# Fitting a minibinder to a helix face and a strand edge

How can one small protein satisfy both a helix face and the exposed edge of a β-strand? The first offers side chains to pack against, while the second offers backbone groups that need well-aligned hydrogen-bond partners. This site, on a helix-turn-helix transcriptional regulator from Brevundimonas (possibly a single domain of it), presents both.

Target sequence: MYAKMITPTRHCQYGVFTWEHTVPTITPLQVKLARTAVGLGVRELAQEAGVAPSTIQRFESGRGDMQSRTLDKVQQALEESGVIFIPADASGGPGVRMKA

Starting binder, 93 residues: QRRYTMNFRIYLDENGNLELVLNDSGKHVWLSLTGPSLEEQLRQFAKVIAELVEESAEELFEKLAEAVEEVRRSRKEVAFNIGGITFEIRPKQ

A model of the two together, with the target as the first chain:
Amino acid sequence: MYAKMITPTRHCQYGVFTWEHTVPTITPLQVKLARTAVGLGVRELAQEAGVAPSTIQRFESGRGDMQSRTLDKVQQALEESGVIFIPADASGGPGVRMKA
Amino acid sequence: QRRYTMNFRIYLDENGNLELVLNDSGKHVWLSLTGPSLEEQLRQFAKVIAELVEESAEELFEKLAEAVEEVRRSRKEVAFNIGGITFEIRPKQ
């Protein structure tokens, strides 16, 4: 992790060290909106992310959770296609932006 | 009936930039598309919306362009309905 060395290595030797400040997971609606904005169908996104198309279909419909590692692959594929995901914050809900 | 739980709000700022907010059954997600002109942003929004609600992108673009022009002129929000889906365009001041 290039953000490595946030903590000393001594602290990681015997303890469980977690980054509980994980980036909020992207939502089904964010994925559907982002995919549509970049012009990808479900099968095309699945191929680019290296996942099964049914996994994306279920996630977008809200009928199935996706393992965090699998969702990371989907998010990375969309980000490589020019998408920026914005988490919800105090000023508004979650969003999708296209790179300039 | 399910279409009636989805609606779109579009904000127009002083610089001519657009932001789309989708409300799907109470869940809100916003989308900001980049483009050099208001017309290009409207065409992109029309394409995205048409895919989501299975409507004509051309009809959506025409209605959106008409509504945005009225908002620019009047500084008052405009609303319209296509296929039971509500669209609302507001100035962002």

At the start, the binder's third strand pairs with the target backbone from P94 to M98, and its first helix lies against target K32, T36 and A37. Each step changes the reference, meaning the best design so far, and is compared with it. All structures and binding effects here come from computation, not experiment.

## 1. W30L

Binder W30, in the third strand, packs against target I86, P94 and G95. It hydrogen-bonds to the backbone of target G93 and P94, and its own backbone pairs with P94 and V96. What happens with leucine here?

Result: The substitution is predicted to destabilize the complex greatly, and no reliable binding pose emerges. Leucine is hydrophobic but lacks the broad ring and its NH donor, either of which may be needed.

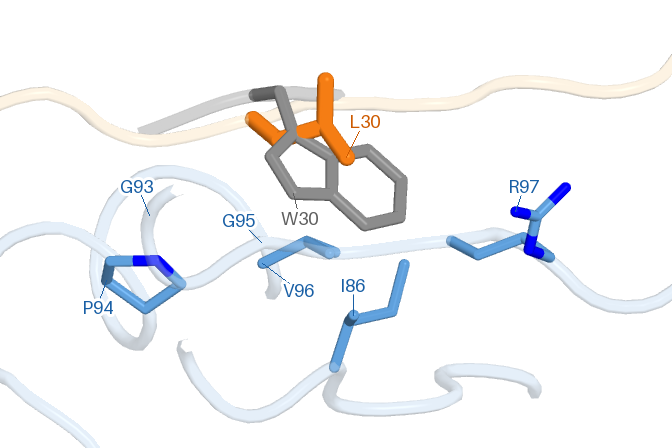
W30L near target I86, P94 and G95, with the old side chain gray, the new one orange and target residues blue. Throughout, dashed lines are the polar contacts of just the one model drawn; a bond that most other predictions lack is treated as absent in the text.

## 2. L22Q/W30Q

Binder L22, in the second strand, grazes target L29, while W30 rests on target I86, P94 and G95. How does glutamine fare at both positions?

Result: The pair comes out far behind in the prediction, with no dependable pose. Glutamine can donate hydrogen bonds but offers little nonpolar surface. Losing W30 could be enough, although the two effects cannot be separated.

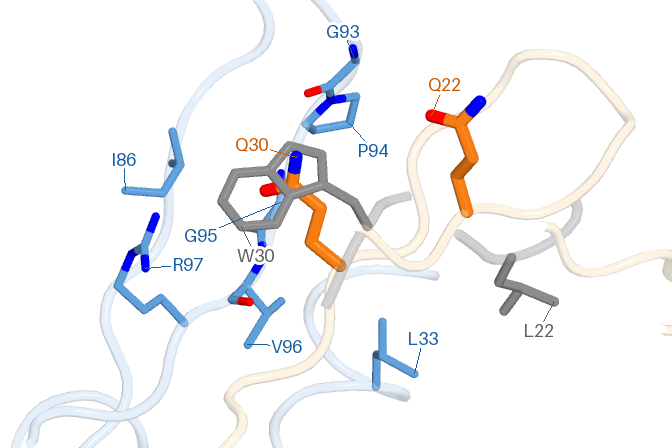
L22Q/W30Q with target L33, I86 and G93 through R97.

## 3. S37R

Binder S37 sits in a loop and has no steady contact with the target. What does a long, positive side chain do there?

Result: The variant falls behind in the prediction. R37 makes no steady contact either. Binder W30 gains packing on target R97 but loses a hydrogen bond to the P94 backbone, so any effect seems indirect.

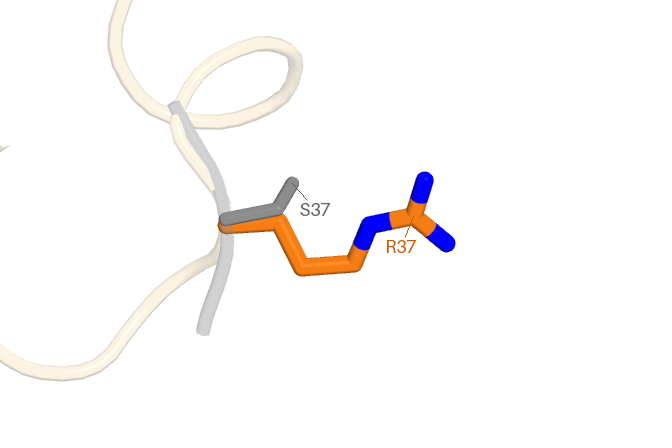
S37R, with no target residue close enough to draw.

## 4. L22M/V48N

Binder L22 lightly touches target L29, and V48, in the first helix, packs against target A37. Can methionine and asparagine take their places?

Result: Together they are predicted to destabilize the complex severely, leaving its pose uncertain. Asparagine is polar and a poor helix former, and methionine is more flexible than leucine. Either could be responsible.

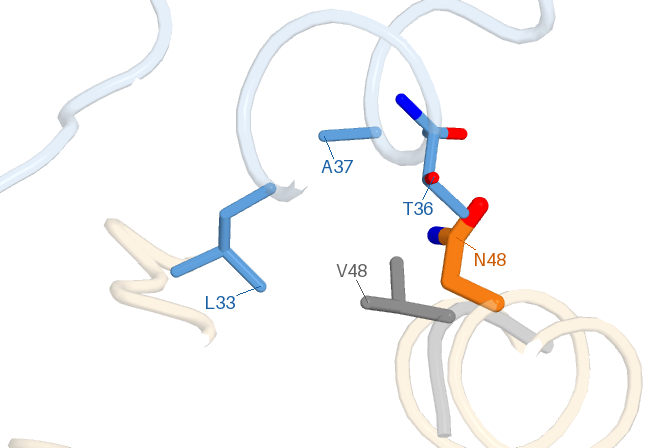
V48N, from L22M/V48N, with target L33, T36 and A37.

## 5. L33M

Binder L33, in the third strand, packs against target M98. How does an unbranched side chain of similar size compare?

Result: L33M is predicted to stabilize the complex greatly and becomes the reference. Binder M33 still packs on target M98, and binder Q44 gains a hydrogen bond to the backbone of target A37. Methionine's flexibility may let the neighboring helix settle closer.

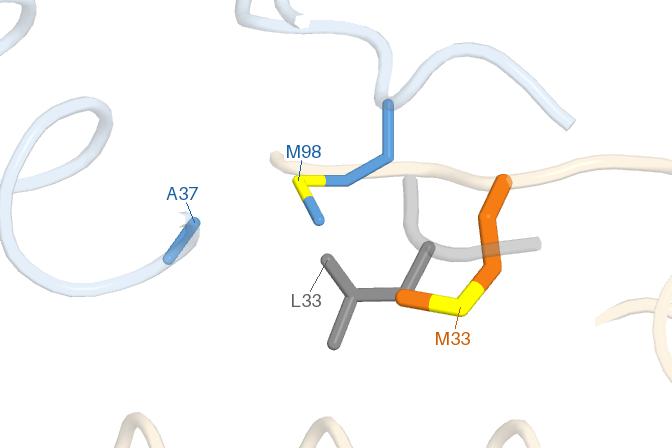
L33M beside target A37 and M98.

## 6. W30H/L60V

Binder W30 covers target I86, P94 and G95 and hydrogen-bonds to the G93 backbone. Binder L60, in the second helix, has no steady target contact. What follows from shrinking both?

Result: The prediction puts this variant far behind. H30 keeps the backbone pairing with target P94 and V96 but loses the packing and the G93 bond, while V60 stays out of contact. The smaller ring probably cannot span the patch, though L60V may also affect the fold.

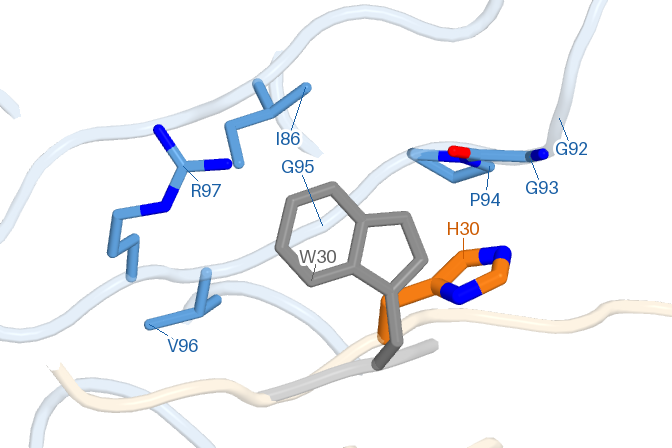
W30H, from W30H/L60V, with target I86 and G92 through R97.

## 7. V29W/V48Q

Binder V29, in the third strand, nestles among target L29, Q30, L33 and G95. Binder V48 packs on target T36 and A37. How do larger residues fare?

Result: A large destabilization is predicted, and the binder finds no convincing pose. Tryptophan may overfill the space around the valine, or glutamine may fit poorly between the helices.

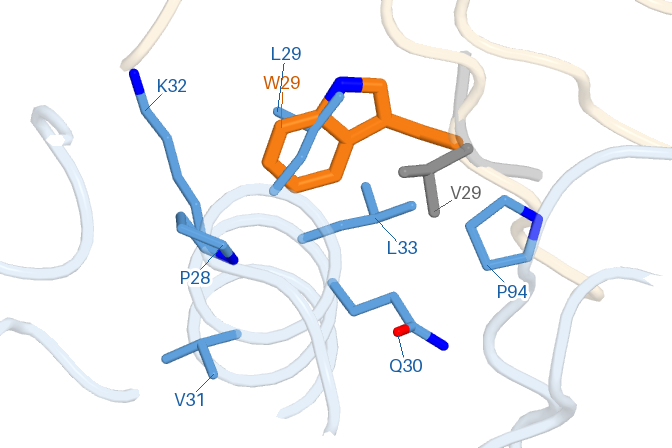
V29W, from V29W/V48Q, with target P28 through L33 and P94.

## 8. T34F

Binder T34, in the loop after the third strand, only brushes target A100. What does an aromatic ring do here?

Result: T34F comes out behind in the prediction. F34 packs on target R97 and A100, and binder M33 reaches target A37, but binder Q44 loses its hydrogen bond to A37. The added packing may come at the cost of a better alignment.

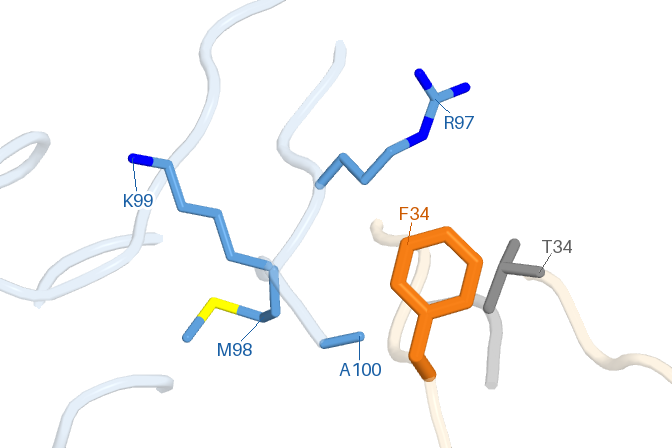
T34F beside target R97 through A100.

## 9. M6Q/L52I

Binder M6, in the first strand, grazes target K32, and L52, in the first helix, packs on target K32 and T36. What if one turns polar and the other branches nearer its backbone?

Result: The pair is predicted to destabilize the complex strongly. Q6 has no steady contact, I52 only skims target K32 and L33, and binder L31 loses its packing on target L33. The cover over the target helix seems to loosen, but neither substitution is tested alone.

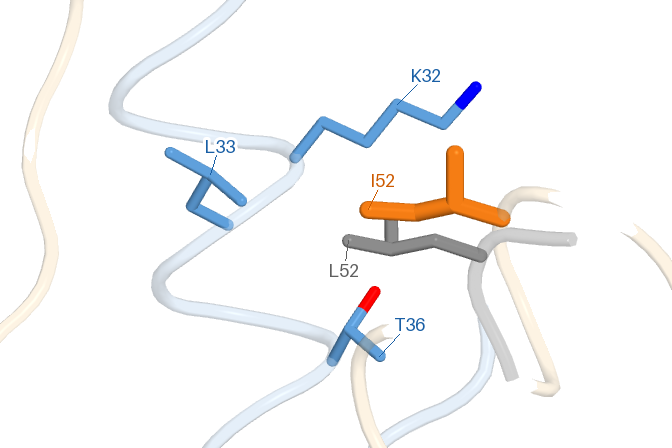
L52I, from M6Q/L52I, with target K32, L33 and T36.

## 10. V48T

Binder V48 lies against target T36 and A37. What is the effect of exchanging one methyl group for a hydroxyl?

Result: V48T comes out ahead in the prediction and joins L33M in the reference. T48 packs on the same residues, so the contacts do not explain the gain. Unlike asparagine and glutamine, threonine keeps valine's shape, which may let it add polarity without spoiling the fit.

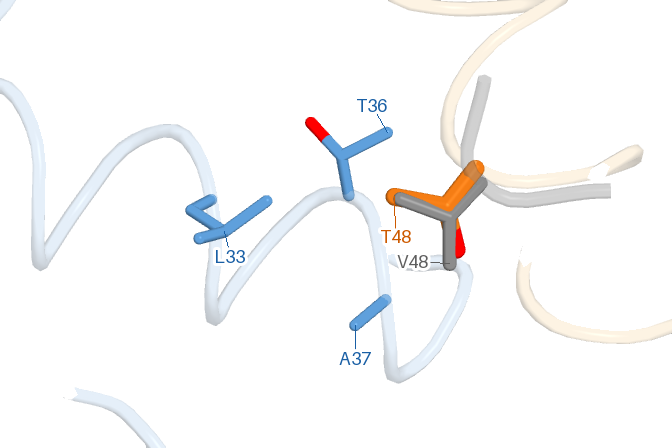
V48T facing target L33, T36 and A37.

## 11. R2Q/L31I

Binder R2, in a loop, lies near the like-charged target K32. Binder L31, in the third strand, packs on target L33, A37, V96 and M98. How does removing the charge combine with reshaping the leucine?

Result: The combination lands far behind in the prediction. Q2 has no steady contact, and I31 keeps target V96 and M98 but loses L33 and A37. Binder V29 shifts from target G95 to P94, and binder Q44 leaves M98. Lost packing plausibly outweighs any relief of repulsion.

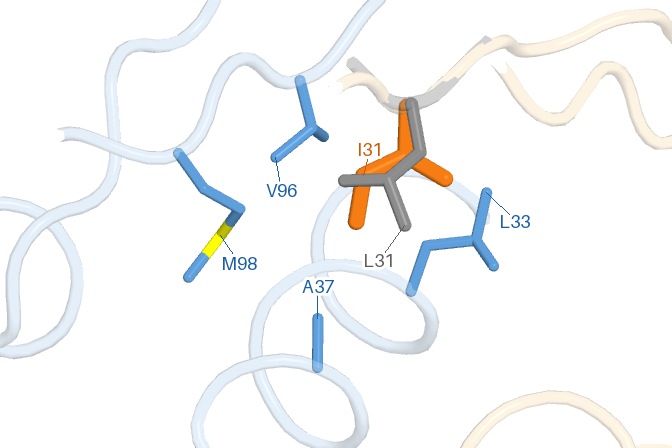
L31I, from R2Q/L31I, with target L33, A37, V96 and M98.

## 12. S32K

Binder S32 pairs through its backbone with target V96 and M98. Does the side chain matter at such a position?

Result: S32K is predicted to destabilize the complex sharply. The pairing survives, but the lysine sits close to target R97, and binder Q44 loses its contacts with target A37 and M98. Repulsion between the positive charges is a likely cause.

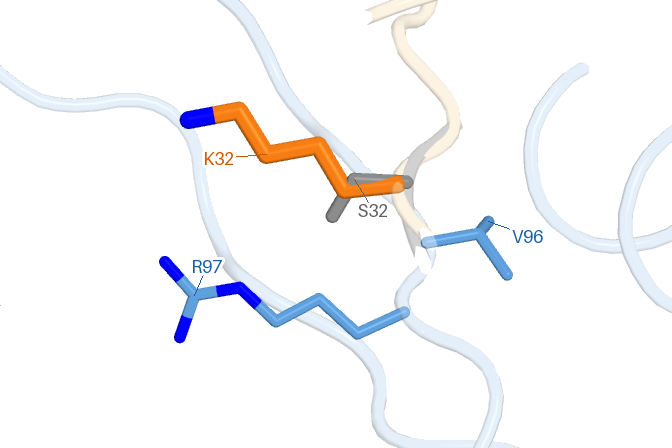
S32K next to target V96 and R97.

## 13. D24E/A79R

Binder D24, in the second strand, packs on target L29, while A79, in the fourth, has no steady target contact. What comes of lengthening the acid and adding an arginine?

Result: The pair is predicted to stabilize the complex, and both substitutions enter the reference. E24 keeps the L29 contact and forms a salt bridge with target K32. Binder H28 now packs on target G93 and hydrogen-bonds to its backbone, while R79 makes no steady contact. Glutamate's longer reach is a plausible explanation, but the gain belongs to the pair.

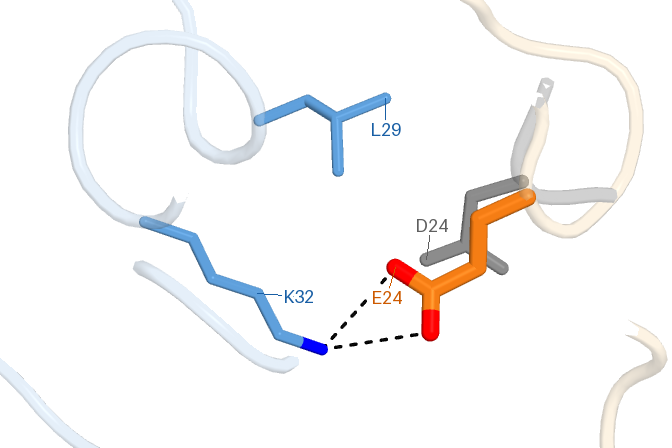
D24E, from D24E/A79R, with target L29 and K32.

## 14. E51M

Binder E51, in the first helix, packs on target T36. How does an uncharged methionine compare?

Result: The prediction is essentially level, so the reference keeps E51. M51 touches target G39 and L40 as well as T36, but binder H28 loses its hydrogen bond to G93. These changes may offset each other.

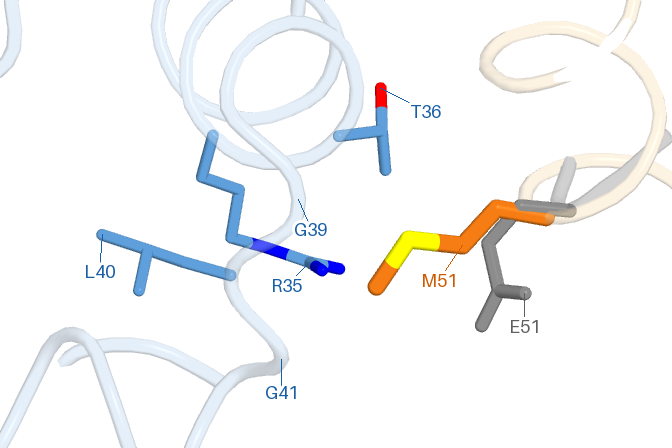
E51M with target R35, T36, G39 and L40.

## 15. L22E/E24R

Binder L22 and E24 both pack on target L29, and E24 pairs with target K32. What if the acid moves to position 22 and arginine takes its place?

Result: This variant trails far behind in the prediction, without a trustworthy pose. R24 would face a like charge, and E22 would bring a charge against a nonpolar side chain. Both may contribute.

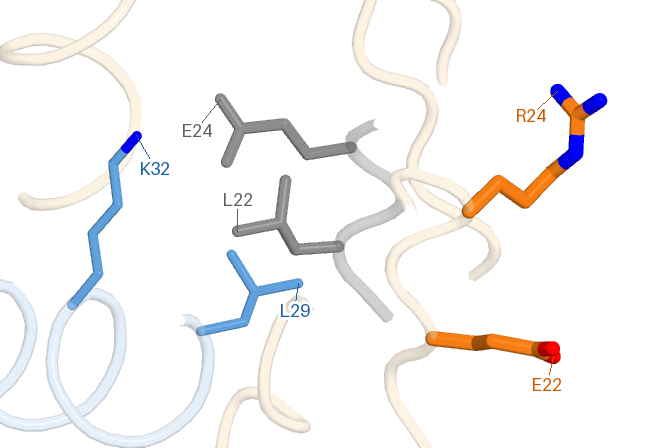
L22E/E24R with target L29 and K32.

## 16. L31I

Binder L31 still touches target L33, A37, V96 and M98. What does isoleucine do when introduced alone?

Result: L31I is predicted to destabilize the complex. I31 keeps target L33, V96 and M98 but misses A37, and binder T34 loses its backbone bond with M98. Contact with A37 also disappears in step 11, suggesting that leucine reaches the target helix better because it branches farther out.

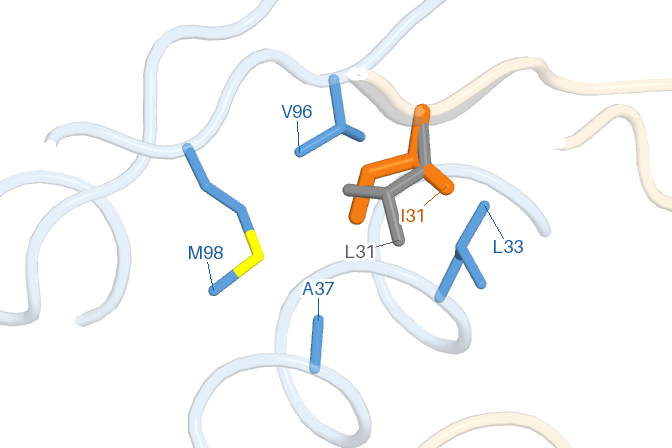
L31I among target L33, A37, V96 and M98.

## 17. Y4P

Binder Y4 lies in a loop near the chain's start, with no steady target contact. How does proline's rigid ring affect the complex?

Result: Predicted stability is about unchanged, and Y4 stays. P4 also remains out of contact, and the loop apparently tolerates the constraint.

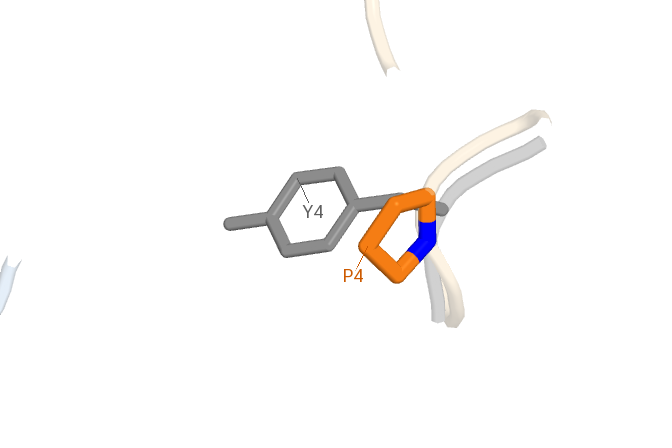
Y4P, with no target residue near enough to show.

## 18. E24Y

Binder E24 packs on target L29 and forms a salt bridge with target K32. How does tyrosine serve here?

Result: E24Y comes out far behind in the prediction. Y24 keeps the L29 contact but loses the salt bridge. Binder H28 leaves target G93, and binder V29 shifts from target G95 to P94. Since the original aspartate also lacks the bridge, the ring's bulk may add to the cost of losing the charge.

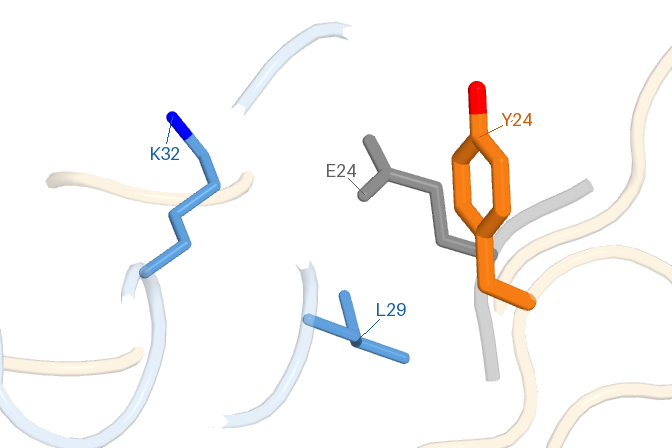
E24Y beside target L29 and K32.

## 19. L22H

Binder L22 packs against target L29. What happens with histidine in its place?

Result: A large destabilization is predicted, with no reliable pose. This step isolates position 22 and suggests that a flat, polar ring cannot replace leucine's packing, whether against the target or within the binder.

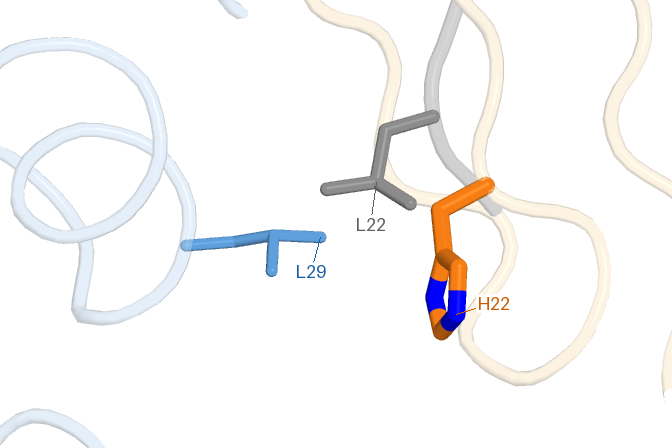
L22H beside target L29.

## The final design

The best design carries D24E/L33M/V48T/A79R. It comes out far ahead of the start in the prediction, with a confidently modelled interface.

Final sequence: QRRYTMNFRIYLDENGNLELVLNESGKHVWLSMTGPSLEEQLRQFAKTIAELVEESAEELFEKLAEAVEEVRRSRKEVRFNIGGITFEIRPKQ

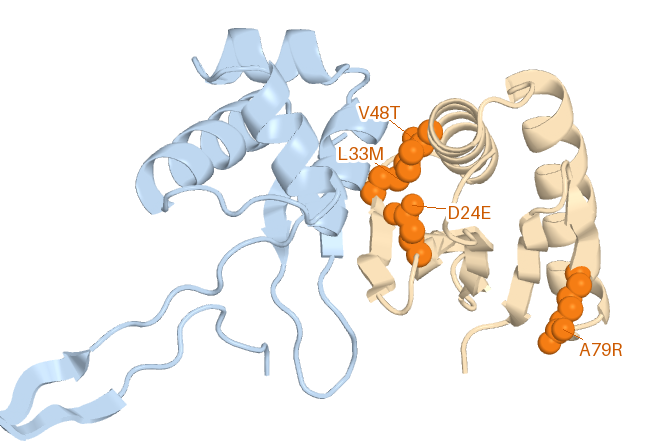
The final complex, with the target pale blue, the binder pale orange and side chains that differ from the start as orange spheres.

## What this target wants

The predictions favor a binder strand paired with target P94, V96 and M98 through the backbone of binder positions 30, 32 and 34. Along it, they favor tryptophan at 30 to cover target I86 and P94, leucine at 31 to reach target A37, and methionine at 33 against target M98. Serine is preferred to lysine at 32, and threonine to phenylalanine at 34.

Against the target helix, they favor leucine at binder position 22, glutamate at 24 to pair with target K32, and a compact threonine at 48. Binder V29 and L52 also pack here, though their replacements are tested only in pairs. Binder positions 4 and 51 tolerate the substitutions tried.

The predictions disfavor shrinking binder W30, putting polar residues at 22, and placing positive charges near target K32 or R97. They also give no reward for extra contacts that come with the loss of a hydrogen bond elsewhere in the interface.